# Antibody substitutions against a Bacteroidota RNA-binding protein

An aspartate stood out in the site on this Bacteroidota RNA-binding protein: lying where a short polar loop enters a strand, it was engaged by both chains of the starting antibody Fv.

Target sequence: MEFSLQGKPHIELNKLLKLLSIAESGGAANQMISDGHILRNSKIETRKRCKLIIGDVIAIQDQDVTILITT

Starting design: VH: QVQLVQSGAEVKKPGASVKVSCKASGYNFILHFMHWVRQAPGQGLEWMGRINPFFGITKYAPRLQDRVTMTRDTSTSTVYMELSSLRSEDTAVYYCARGTVIGIDKELYKDYWGQGTTVTVSS VL: DVVMTQSPLSLPVTLGQPASISCKSSQSVDPSNPSTSLNWFQQRPGQSPRRLIYKISNRFSGVPDRFSGSGSGTDFTLKISRVEAEDVGVYYCMQRNGTLRTFGQGTRLEIK

Backbone model:
């Protein structure tokens, strides 16, 4: 899927997962991130509040999701 | 319209390899995982593995991981599944499927299945 | 590794009557864990499979409300409140556990 920042400079990784209903809660999102289930640009990302910018690619490998961050 | 079109039926001898293609259209190919599922005649479904086409990262069913390879070609929006060292029990219909993710609130993604590819392994 | 066991394997049902299919997993399914889920699939004769139920009890788009899923822990059930002729086919439970997926052996539903 694509996610537009709509003019914002970034979105935090945990907020993205909650906003897209990939995680049911902020706590669930934080747990997914800390458990190493999230790739950012092909590398495991464990920073819960990682700032995602245009061109970042997020993969949630155990849930078959790829997110491209766009303008 | 999302479509998954698979390559045609194949007949193979034991010990050979088979490579099945699945060409995707109607969506952004690299943003959706592709799964392979097979079904032997009169038998149930067996998940074989999946590929993330953006990164080319794969995960295989443990039973098959020594014999299965999944690849993609992003320029043609095509996923390939190759199964080596074929045995008679590998006779099956092979499906590619664009599976949905978590659907807590969502039908964001729907499941789409290819038409199936019959592979027959006989001497 | 996860093992999914269905019962019955063959289920003849009178048209208009309820049907119930059981699925038991060797590993617990926690609905609060986003890395696990329990799904039900239908395969009509000559067709590709389709998903009916995700996350134990949620119906997929276009699935009639006569289909319902329930269960917890390791024990799950698919129910059809009133079987119709179009419901003939094979039903599979499937557990997603992280990146891995495991199907049950299937339950063949037939009209007697």
């Amino acid at each position: 899927m694509e996610f537009s920042l709509q003019g914002k400079p970034h979105i935090e990784l945990n907020k993205l997962l909650k906003l897209l209903s990939i995680a049911e809660s902020g706590g669930a999102a934080n747990q997914m991130i800390s458990d190493g289930h999230i790739l950012r640009n092909s590398k495991i990302e464990t920073r819960k509040r990682c700032k995602l910018i245009i061109g970042d690619v997020i993969a949630i490998q155990d849930q078959d999701v790829t997110i491209l961050i766009t303008t | 319209q999302v479509q998954l079109v698979q390559s045609g039926a194949e007949v193979k001898k034991p010990g050979a390899s088979v490579k099945v293609s699945c060409k995707a259209s109607g969506y952004n190919f690299i943003l959706h995982f592709m799964h392979w599922v097979r079904q032997a005649p009169g038998q149930g479904l067996e998940w074989m593995g999946r590929i993330n086409p953006f990164f080319g990262i794969t995960k295989y069913a443990p039973r098959l991981q020594d014999r299965v390879t999944m690849t993609r070609d992003t320029s043609t929006s095509t996923v390939y599944m190759e199964l080596s060292s074929l045995r008679s029990e590998d006779t099956a219909v092979y499906y590619c499927a664009r599976g949905t993710v978590i659907g807590i609130d969502k039908e964001l993604y729907k499941d789409y299945w290819g038409q199936g590819t019959t592979v027959t392994v006989s001497s | 590794d996860v093992v999914m066991t269905q019962s019955p394997l063959s289920l003849p049902v009178t048209l208009g009557q309820p049907a119930s299919i059981s699925c038991k997993s060797s590993q617990s399914v926690d609905p609060s864990n986003p890395s696990t889920s329990l799904n039900w699939f239908q395969q009509r004769p000559g067709q590709s499979p389709r998903r009916l139920i995700y996350k134990i009890s949620n119906r997929f788009s276009g699935v009639p409300d006569r289909f319902s899923g329930s269960g917890s822990g390791t024990d799950f059930t698919l129910k059809i409140s009133r079987v119709e002729a179009e419901d003939v086919g094979v039903y599979y439970c499937m557990q997603r556990n992280g990146t891995l997926r495991t199907f049950g052996q299937g339950t063949r539903l037939e009209i007697k």

All structures and binding outcomes here were predicted by computer, and none was measured. Residues are numbered sequentially along each chain, without an antibody numbering scheme.

That aspartate, target D64, formed a hydrogen bond with heavy-chain H35 and a salt bridge with light-chain R101. The preceding target loop, Q61 to Q63, made hydrogen bonds with heavy-chain R50 and light-chain P34, S35 and R96. Heavy-chain F33, F54 and F55 supplied much of the nonpolar contact, covering a surface that included target V57, A59 and V65.

1. Heavy-chain F54Y, in CDR-H2, ranked better than the starting design and became the best design so far. The tyrosine rested against target V57 and T66, just as the phenylalanine had. Its hydroxyl made the ring more polar but found no new partner, so the contacts did not explain the gain.

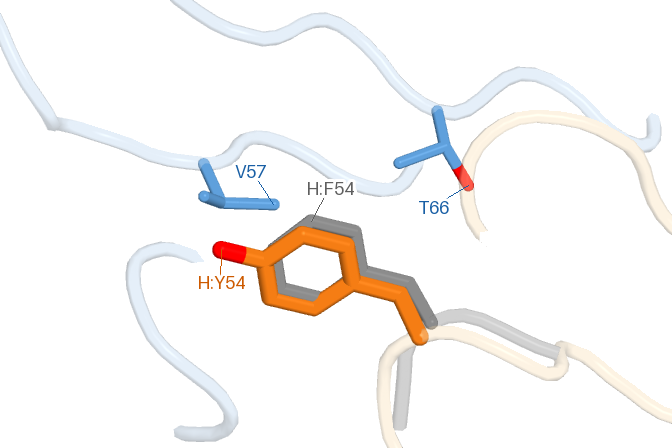
Heavy-chain F54Y beside target V57 and T66, with the old side chain in gray, the new one in orange and target residues in blue. Throughout, dashed lines are the polar contacts of just the one model drawn; some don't hold up in repeat predictions, and the text doesn't count them.

2. The CDR-H3 substitution heavy-chain I104L was expected to make little difference and was not kept. Isoleucine had lain against target I22, whereas leucine only grazed neighbouring S21. Moving the branch of this hydrophobic side chain loosened a contact at no evident cost, suggesting that the contact contributed little.

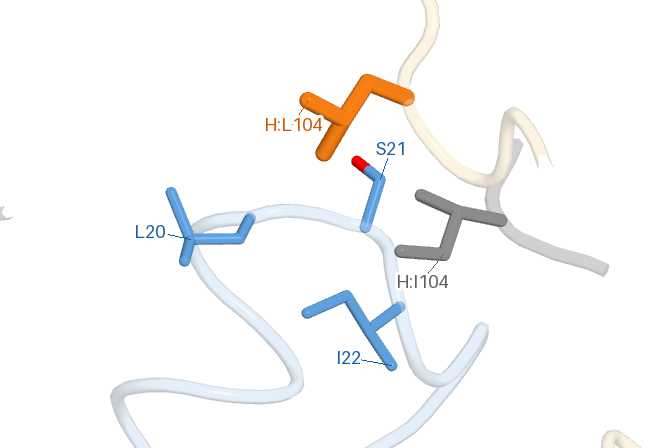
Heavy-chain I104L near target L20, S21 and I22, with the old binder laid onto the new pose.

3. Heavy-chain D105N, also in CDR-H3, left predicted affinity about the same and was set aside. Neither residue held a lasting contact with the target, although heavy-chain L31 gained packing against target T66. The negative charge at this position appeared to matter little.

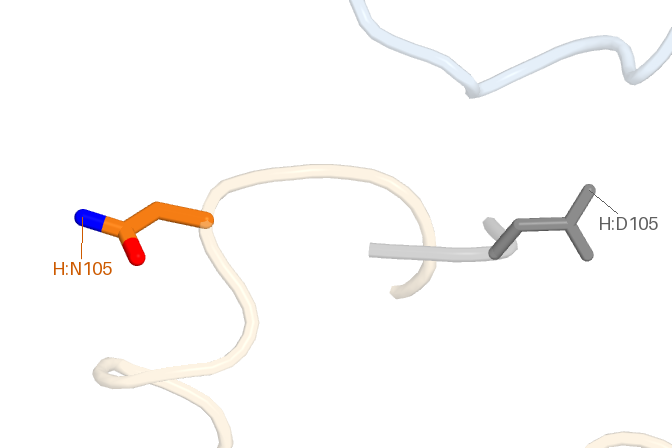
Heavy-chain D105N, with the old binder laid onto the new pose and no target residue near enough to draw.

4. Heavy-chain F33S, in CDR-H1, was expected to reduce affinity and was dropped. The phenylalanine had covered target D64 and V65. Serine stayed against D64 and made a backbone-to-backbone hydrogen bond with it, but no longer reached V65. New hydrogen bonds from heavy-chain L31 and N52 to target T66 did not compensate, probably because the ring's hydrophobic packing was worth more.

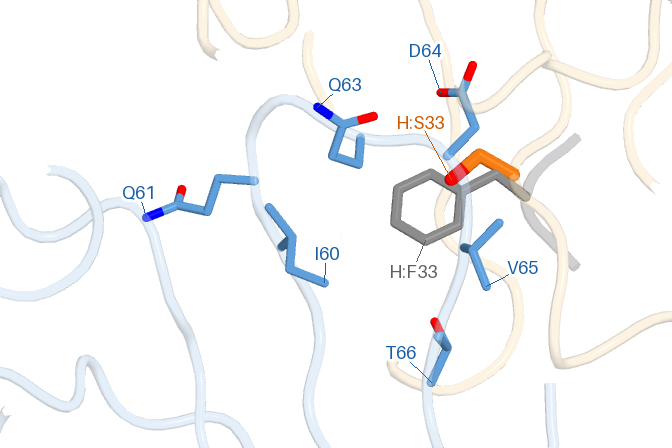
Heavy-chain F33S among target Q61, D64, V65 and T66.

5. With light-chain P34S in CDR-L1, the candidate ranked level with the best design so far, which stayed in place. Proline's contact with target M32 disappeared, while the backbone hydrogen bond to target Q63 survived. A main-chain bond can outlast a change of side chain, which may explain the tolerance.

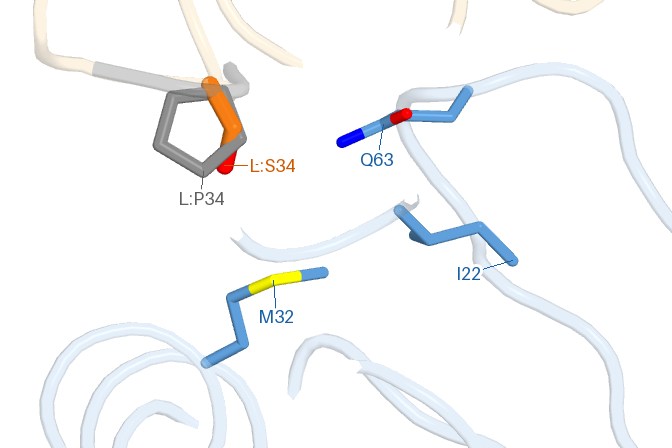
Light-chain P34S with target I22, M32 and Q63.

6. Heavy-chain L31N, in CDR-H1, ranked far worse and was discarded. Leucine had only brushed target M1, E2, T66 and L68. With asparagine the antibody shifted: the new residue hydrogen-bonded to the backbone of target S42 and I44, leaned on K43 and made a backbone hydrogen bond to Q61. Light-chain T99 lost its packing against target Q61. The polar amide seemed to favor a different, poorer placement.

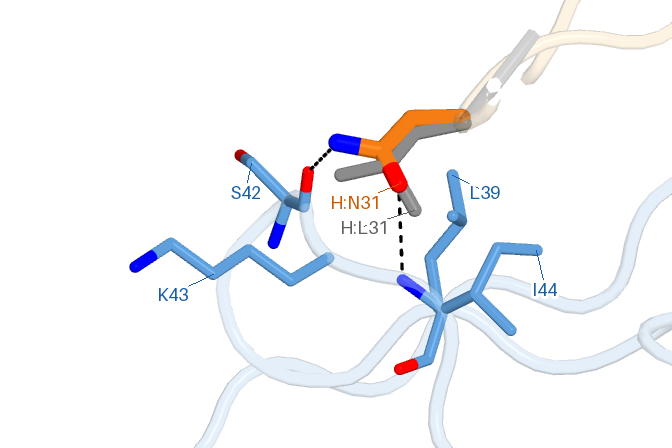
Heavy-chain L31N near target L39, S42, K43 and I44, with the old binder laid onto the new pose.

7. Heavy-chain L108W, in CDR-H3, was expected neither to help nor to hurt, and leucine was retained. Tryptophan turned a glancing contact with target M1 into fuller packing. Chain termini are often mobile, so covering this one with a larger ring may have offered little.

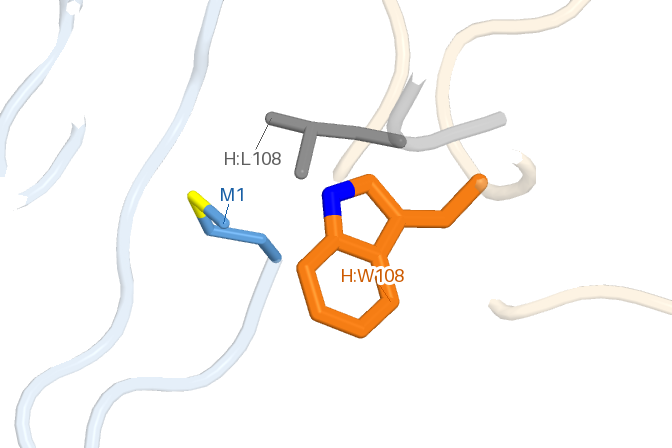
Heavy-chain L108W next to target M1.

8. The candidate carrying light-chain R96T, in CDR-L3, ranked worse and went no further. Arginine had hydrogen-bonded to the backbone of target D62, but the shorter threonine made no stable contact. Packing was also lost between light-chain T99 and target D62 and between heavy-chain Y109 and target M1, though light-chain S35 now met target H37. Arginine's reach, and perhaps its charge, apparently suited this acidic loop.

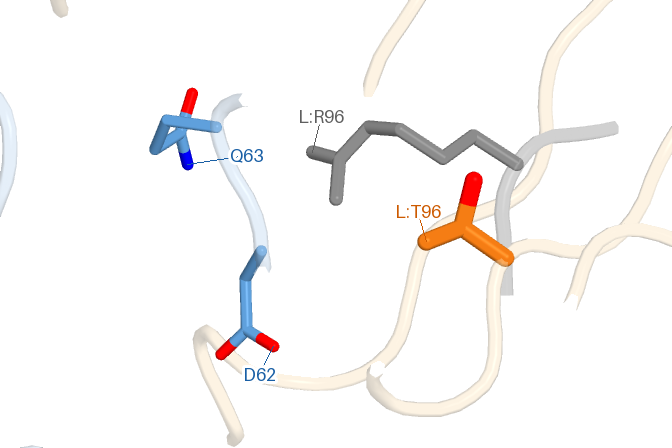
Light-chain R96T beside target D62 and Q63.

9. Heavy-chain F33I was expected to hurt and was not adopted. Like serine, isoleucine contacted target D64 and bonded to its backbone but gave up V65, while heavy-chain L31 and N52 again gained bonds to target T66. Light-chain P34 lost its bond to target Q63, and light-chain T99 its contact with target D62. Hydrophobicity alone seemed insufficient here, pointing to the size or flat shape of the ring.

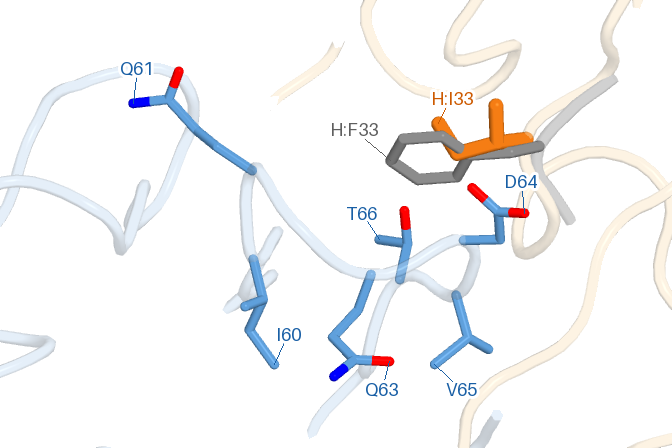
Heavy-chain F33I among target Q61, D64, V65 and T66.

10. Heavy-chain R50S, in CDR-H2, was expected to enhance affinity, making heavy-chain R50S+F54Y the best design so far. Arginine's hydrogen bond to the backbone of target Q61 was lost, and serine had no persistent contact of its own. However, heavy-chain N52 gained a hydrogen bond to Q61. Removing a long, charged side chain that is costly to bury may have let this neighbour engage the loop more favorably.

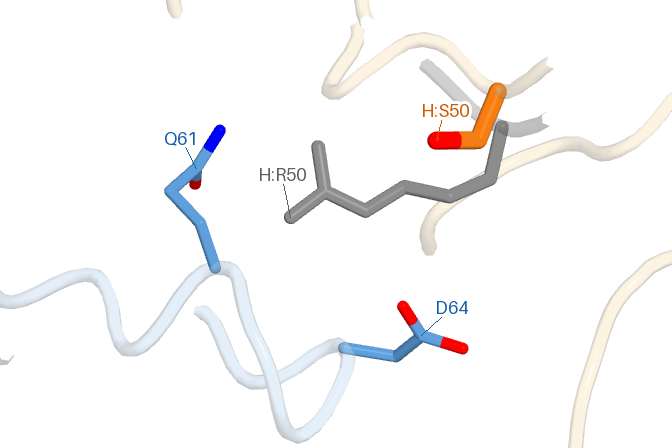
Heavy-chain R50S with target Q61 and D64.

11. Heavy-chain F55S, in CDR-H2, was expected to reduce affinity sharply and was rejected. The ring had spanned target N41, S42, V57 and A59, whereas serine scarcely reached S42 and Q61. The antibody moved, separating heavy-chain Y54 from target T66, heavy-chain V101 from target V65 and light-chain T99 from target Q61. The phenylalanine probably anchored the pose by covering a broad, partly nonpolar patch.

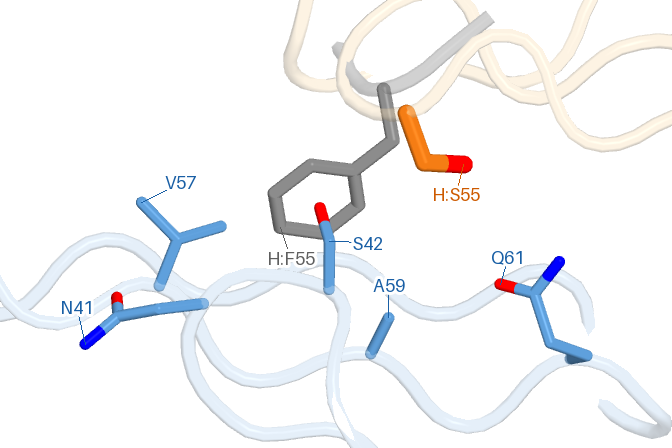
Heavy-chain F55S with target N41, S42, V57, A59 and Q61.

12. Light-chain G98P, in CDR-L3, ranked far worse, so glycine stayed. Glycine had skimmed target D62, and proline pressed against both D62 and H37. Heavy-chain L31, F33 and H35 gained contacts too, but heavy-chain N52 lost its bond to target Q61, and light-chain T99 came away from Q61 and D62. Proline restricts the backbone far more than glycine does and may have distorted the fit around this target loop.

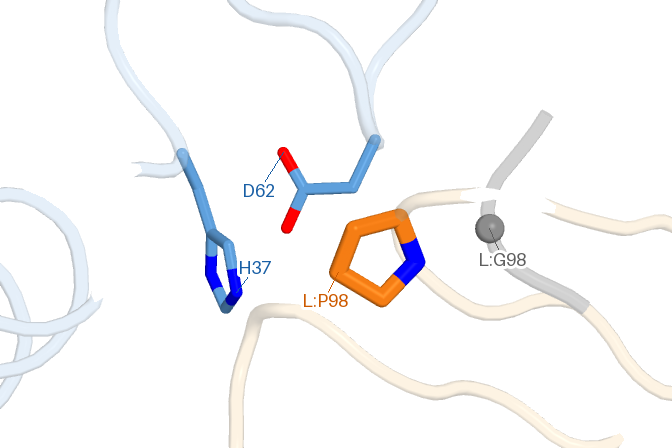
Light-chain G98P beside target H37 and D62.

13. The CDR-L1 substitution light-chain S35N was expected to hurt considerably and was not kept. Serine's hydrogen bond to target D62 gave way to marginal contact with H37 and D62, and light-chain T99 lost its packing against target Q61. Asparagine can also donate hydrogen bonds, but its longer amide apparently lacked the geometry to replace the small hydroxyl.

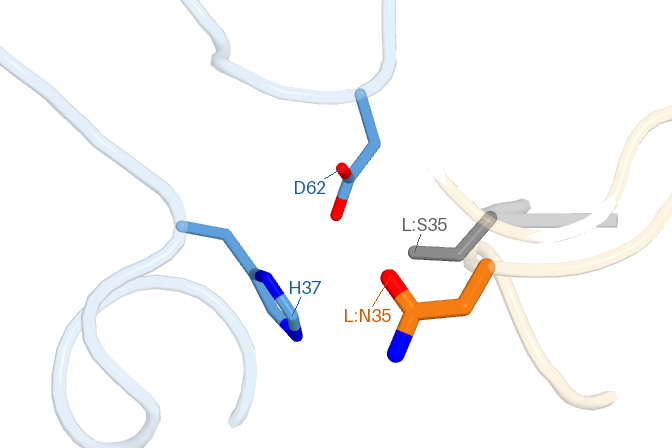
Light-chain S35N beside target H37 and D62.

14. With heavy-chain F33K, the candidate ranked far worse and was dropped. Phenylalanine had lain against target Q61, D64 and V65. Lysine made hydrogen bonds with the backbone of Q61, Q63 and D64 and packed against Q63 and D64, but left V65, as serine and isoleucine had. Despite added contacts from heavy-chain L31 and H35, heavy-chain N52 lost target Q61 and light-chain T99 lost target D62. Burying a charge may have compounded the loss of the ring.

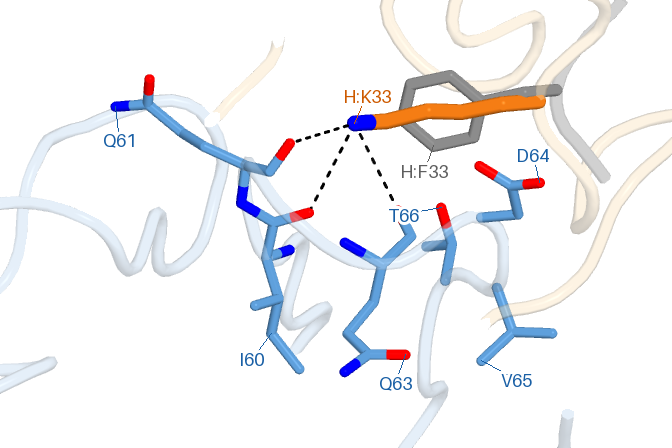
Heavy-chain F33K among target Q61, Q63, D64 and V65.

15. Heavy-chain L31Q was expected to reduce affinity greatly, and leucine remained. Leucine had been resting on target L68, while glutamine found no steady partner. The pose changed, breaking the contacts of heavy-chain F33, N52 and F55 with target V65, Q61 and A59, respectively, although light-chain R96 gained packing against target D62. Since both amides displaced the antibody, leucine's modest nonpolar contact probably helped to position it.

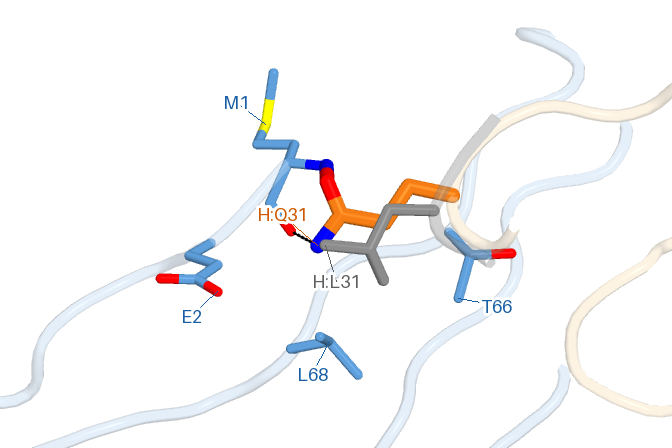
Heavy-chain L31Q with target M1, E2, T66 and L68.

16. Heavy-chain Y54V ranked better and was carried forward alongside heavy-chain R50S. Valine sat against target V57 and T66, the same partners that tyrosine and phenylalanine had used. A compact, branched side chain may fit well against these strand residues, but the contacts alone did not account for the order of the three variants.

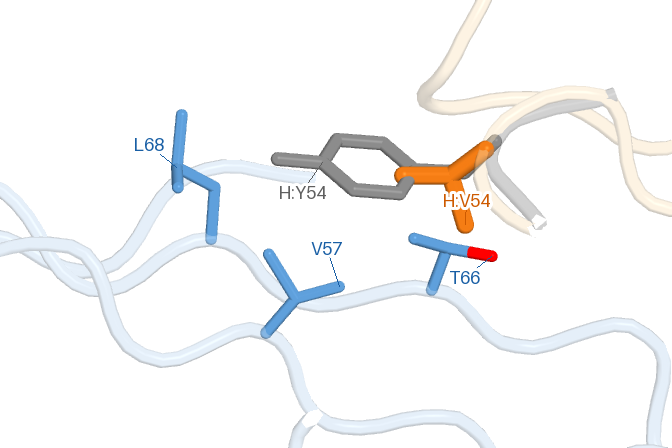
Heavy-chain Y54V beside target V57, T66 and L68.

17. Light-chain S35K was expected to leave affinity essentially unchanged and was not taken up. In place of serine's hydrogen bond to target D62, lysine formed a salt bridge with it, hydrogen-bonded to target H37 and packed against both. Unlike asparagine, it preserved a polar link to D62. The cost of ordering and desolvating a long side chain may have cancelled the extra contacts.

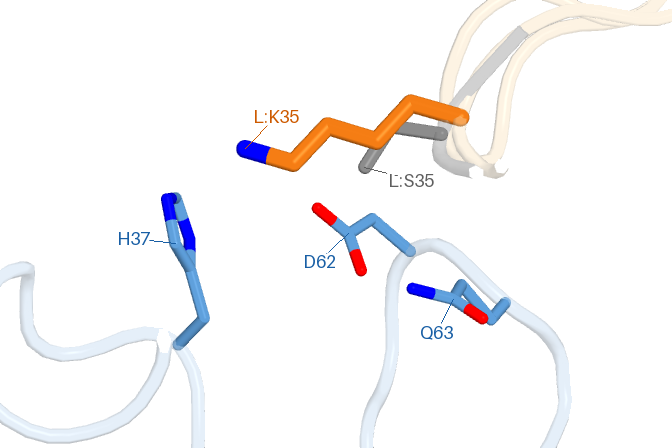
Light-chain S35K with target H37, D62 and Q63.

18. Heavy-chain N52D, in CDR-H2, ranked far worse and was discarded. Asparagine had hydrogen-bonded to target Q61 and T66 and packed against Q61, whereas aspartate kept only the bond to Q61. Heavy-chain V54 lost target T66 and heavy-chain L31 lost target E2, while light-chain P34 picked up target A28 and M32. The likely causes were the missing amide donor and a new negative charge facing an already acidic site.

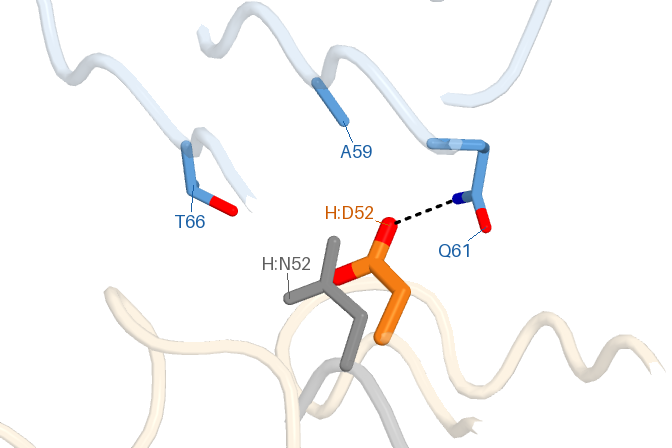
Heavy-chain N52D with target A59, Q61 and T66.

The best design overall was candidate 16, heavy-chain R50S+F54V relative to the start, with the light chain unchanged. It ranked far better than the starting design, and its interface was predicted with confidence.

Final design: VH: QVQLVQSGAEVKKPGASVKVSCKASGYNFILHFMHWVRQAPGQGLEWMGSINPVFGITKYAPRLQDRVTMTRDTSTSTVYMELSSLRSEDTAVYYCARGTVIGIDKELYKDYWGQGTTVTVSS VL: DVVMTQSPLSLPVTLGQPASISCKSSQSVDPSNPSTSLNWFQQRPGQSPRRLIYKISNRFSGVPDRFSGSGSGTDFTLKISRVEAEDVGVYYCMQRNGTLRTFGQGTRLEIK

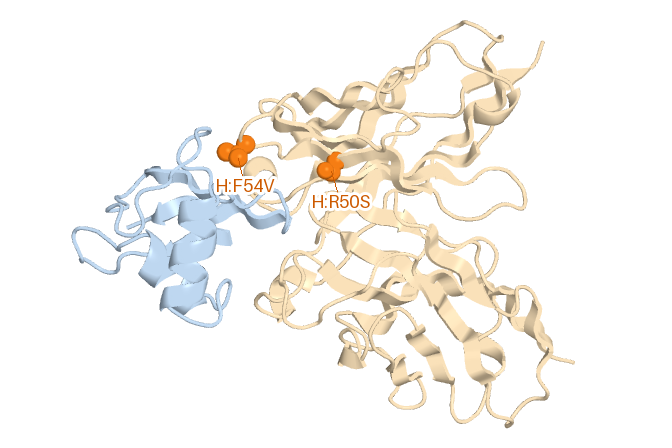
The whole final complex, with the target in pale blue, the binder in pale orange and the side chains that differ from the start as orange spheres.

Over the target's strands, the predictions favored nonpolar side chains: an aromatic ring at heavy-chain 33 reaching target V65, another at heavy-chain 55 covering target V57 and A59, and leucine at heavy-chain 31 near the target's N-terminus. At heavy-chain 54, compact valine was preferred to either ring tried.

Around target Q61 to D64, they favored well-placed polar partners: neutral heavy-chain N52 linking target Q61 and T66, a small serine at heavy-chain 50, light-chain R96 reaching the backbone of target D62, and serine or lysine at light-chain 35 to engage that same residue. Heavy-chain H35 and light-chain R101 still held target D64 in the final design, though neither was varied.

The predictions argued against amides at heavy-chain 31 or light-chain 35, removal of the rings at heavy-chain 33 or 55, an acid at heavy-chain 52, a short side chain at light-chain 96 and proline at light-chain 98. Extra contacts alone were a poor guide to predicted affinity, and the favored candidates kept both the nonpolar packing and a polar hold on the acidic loop.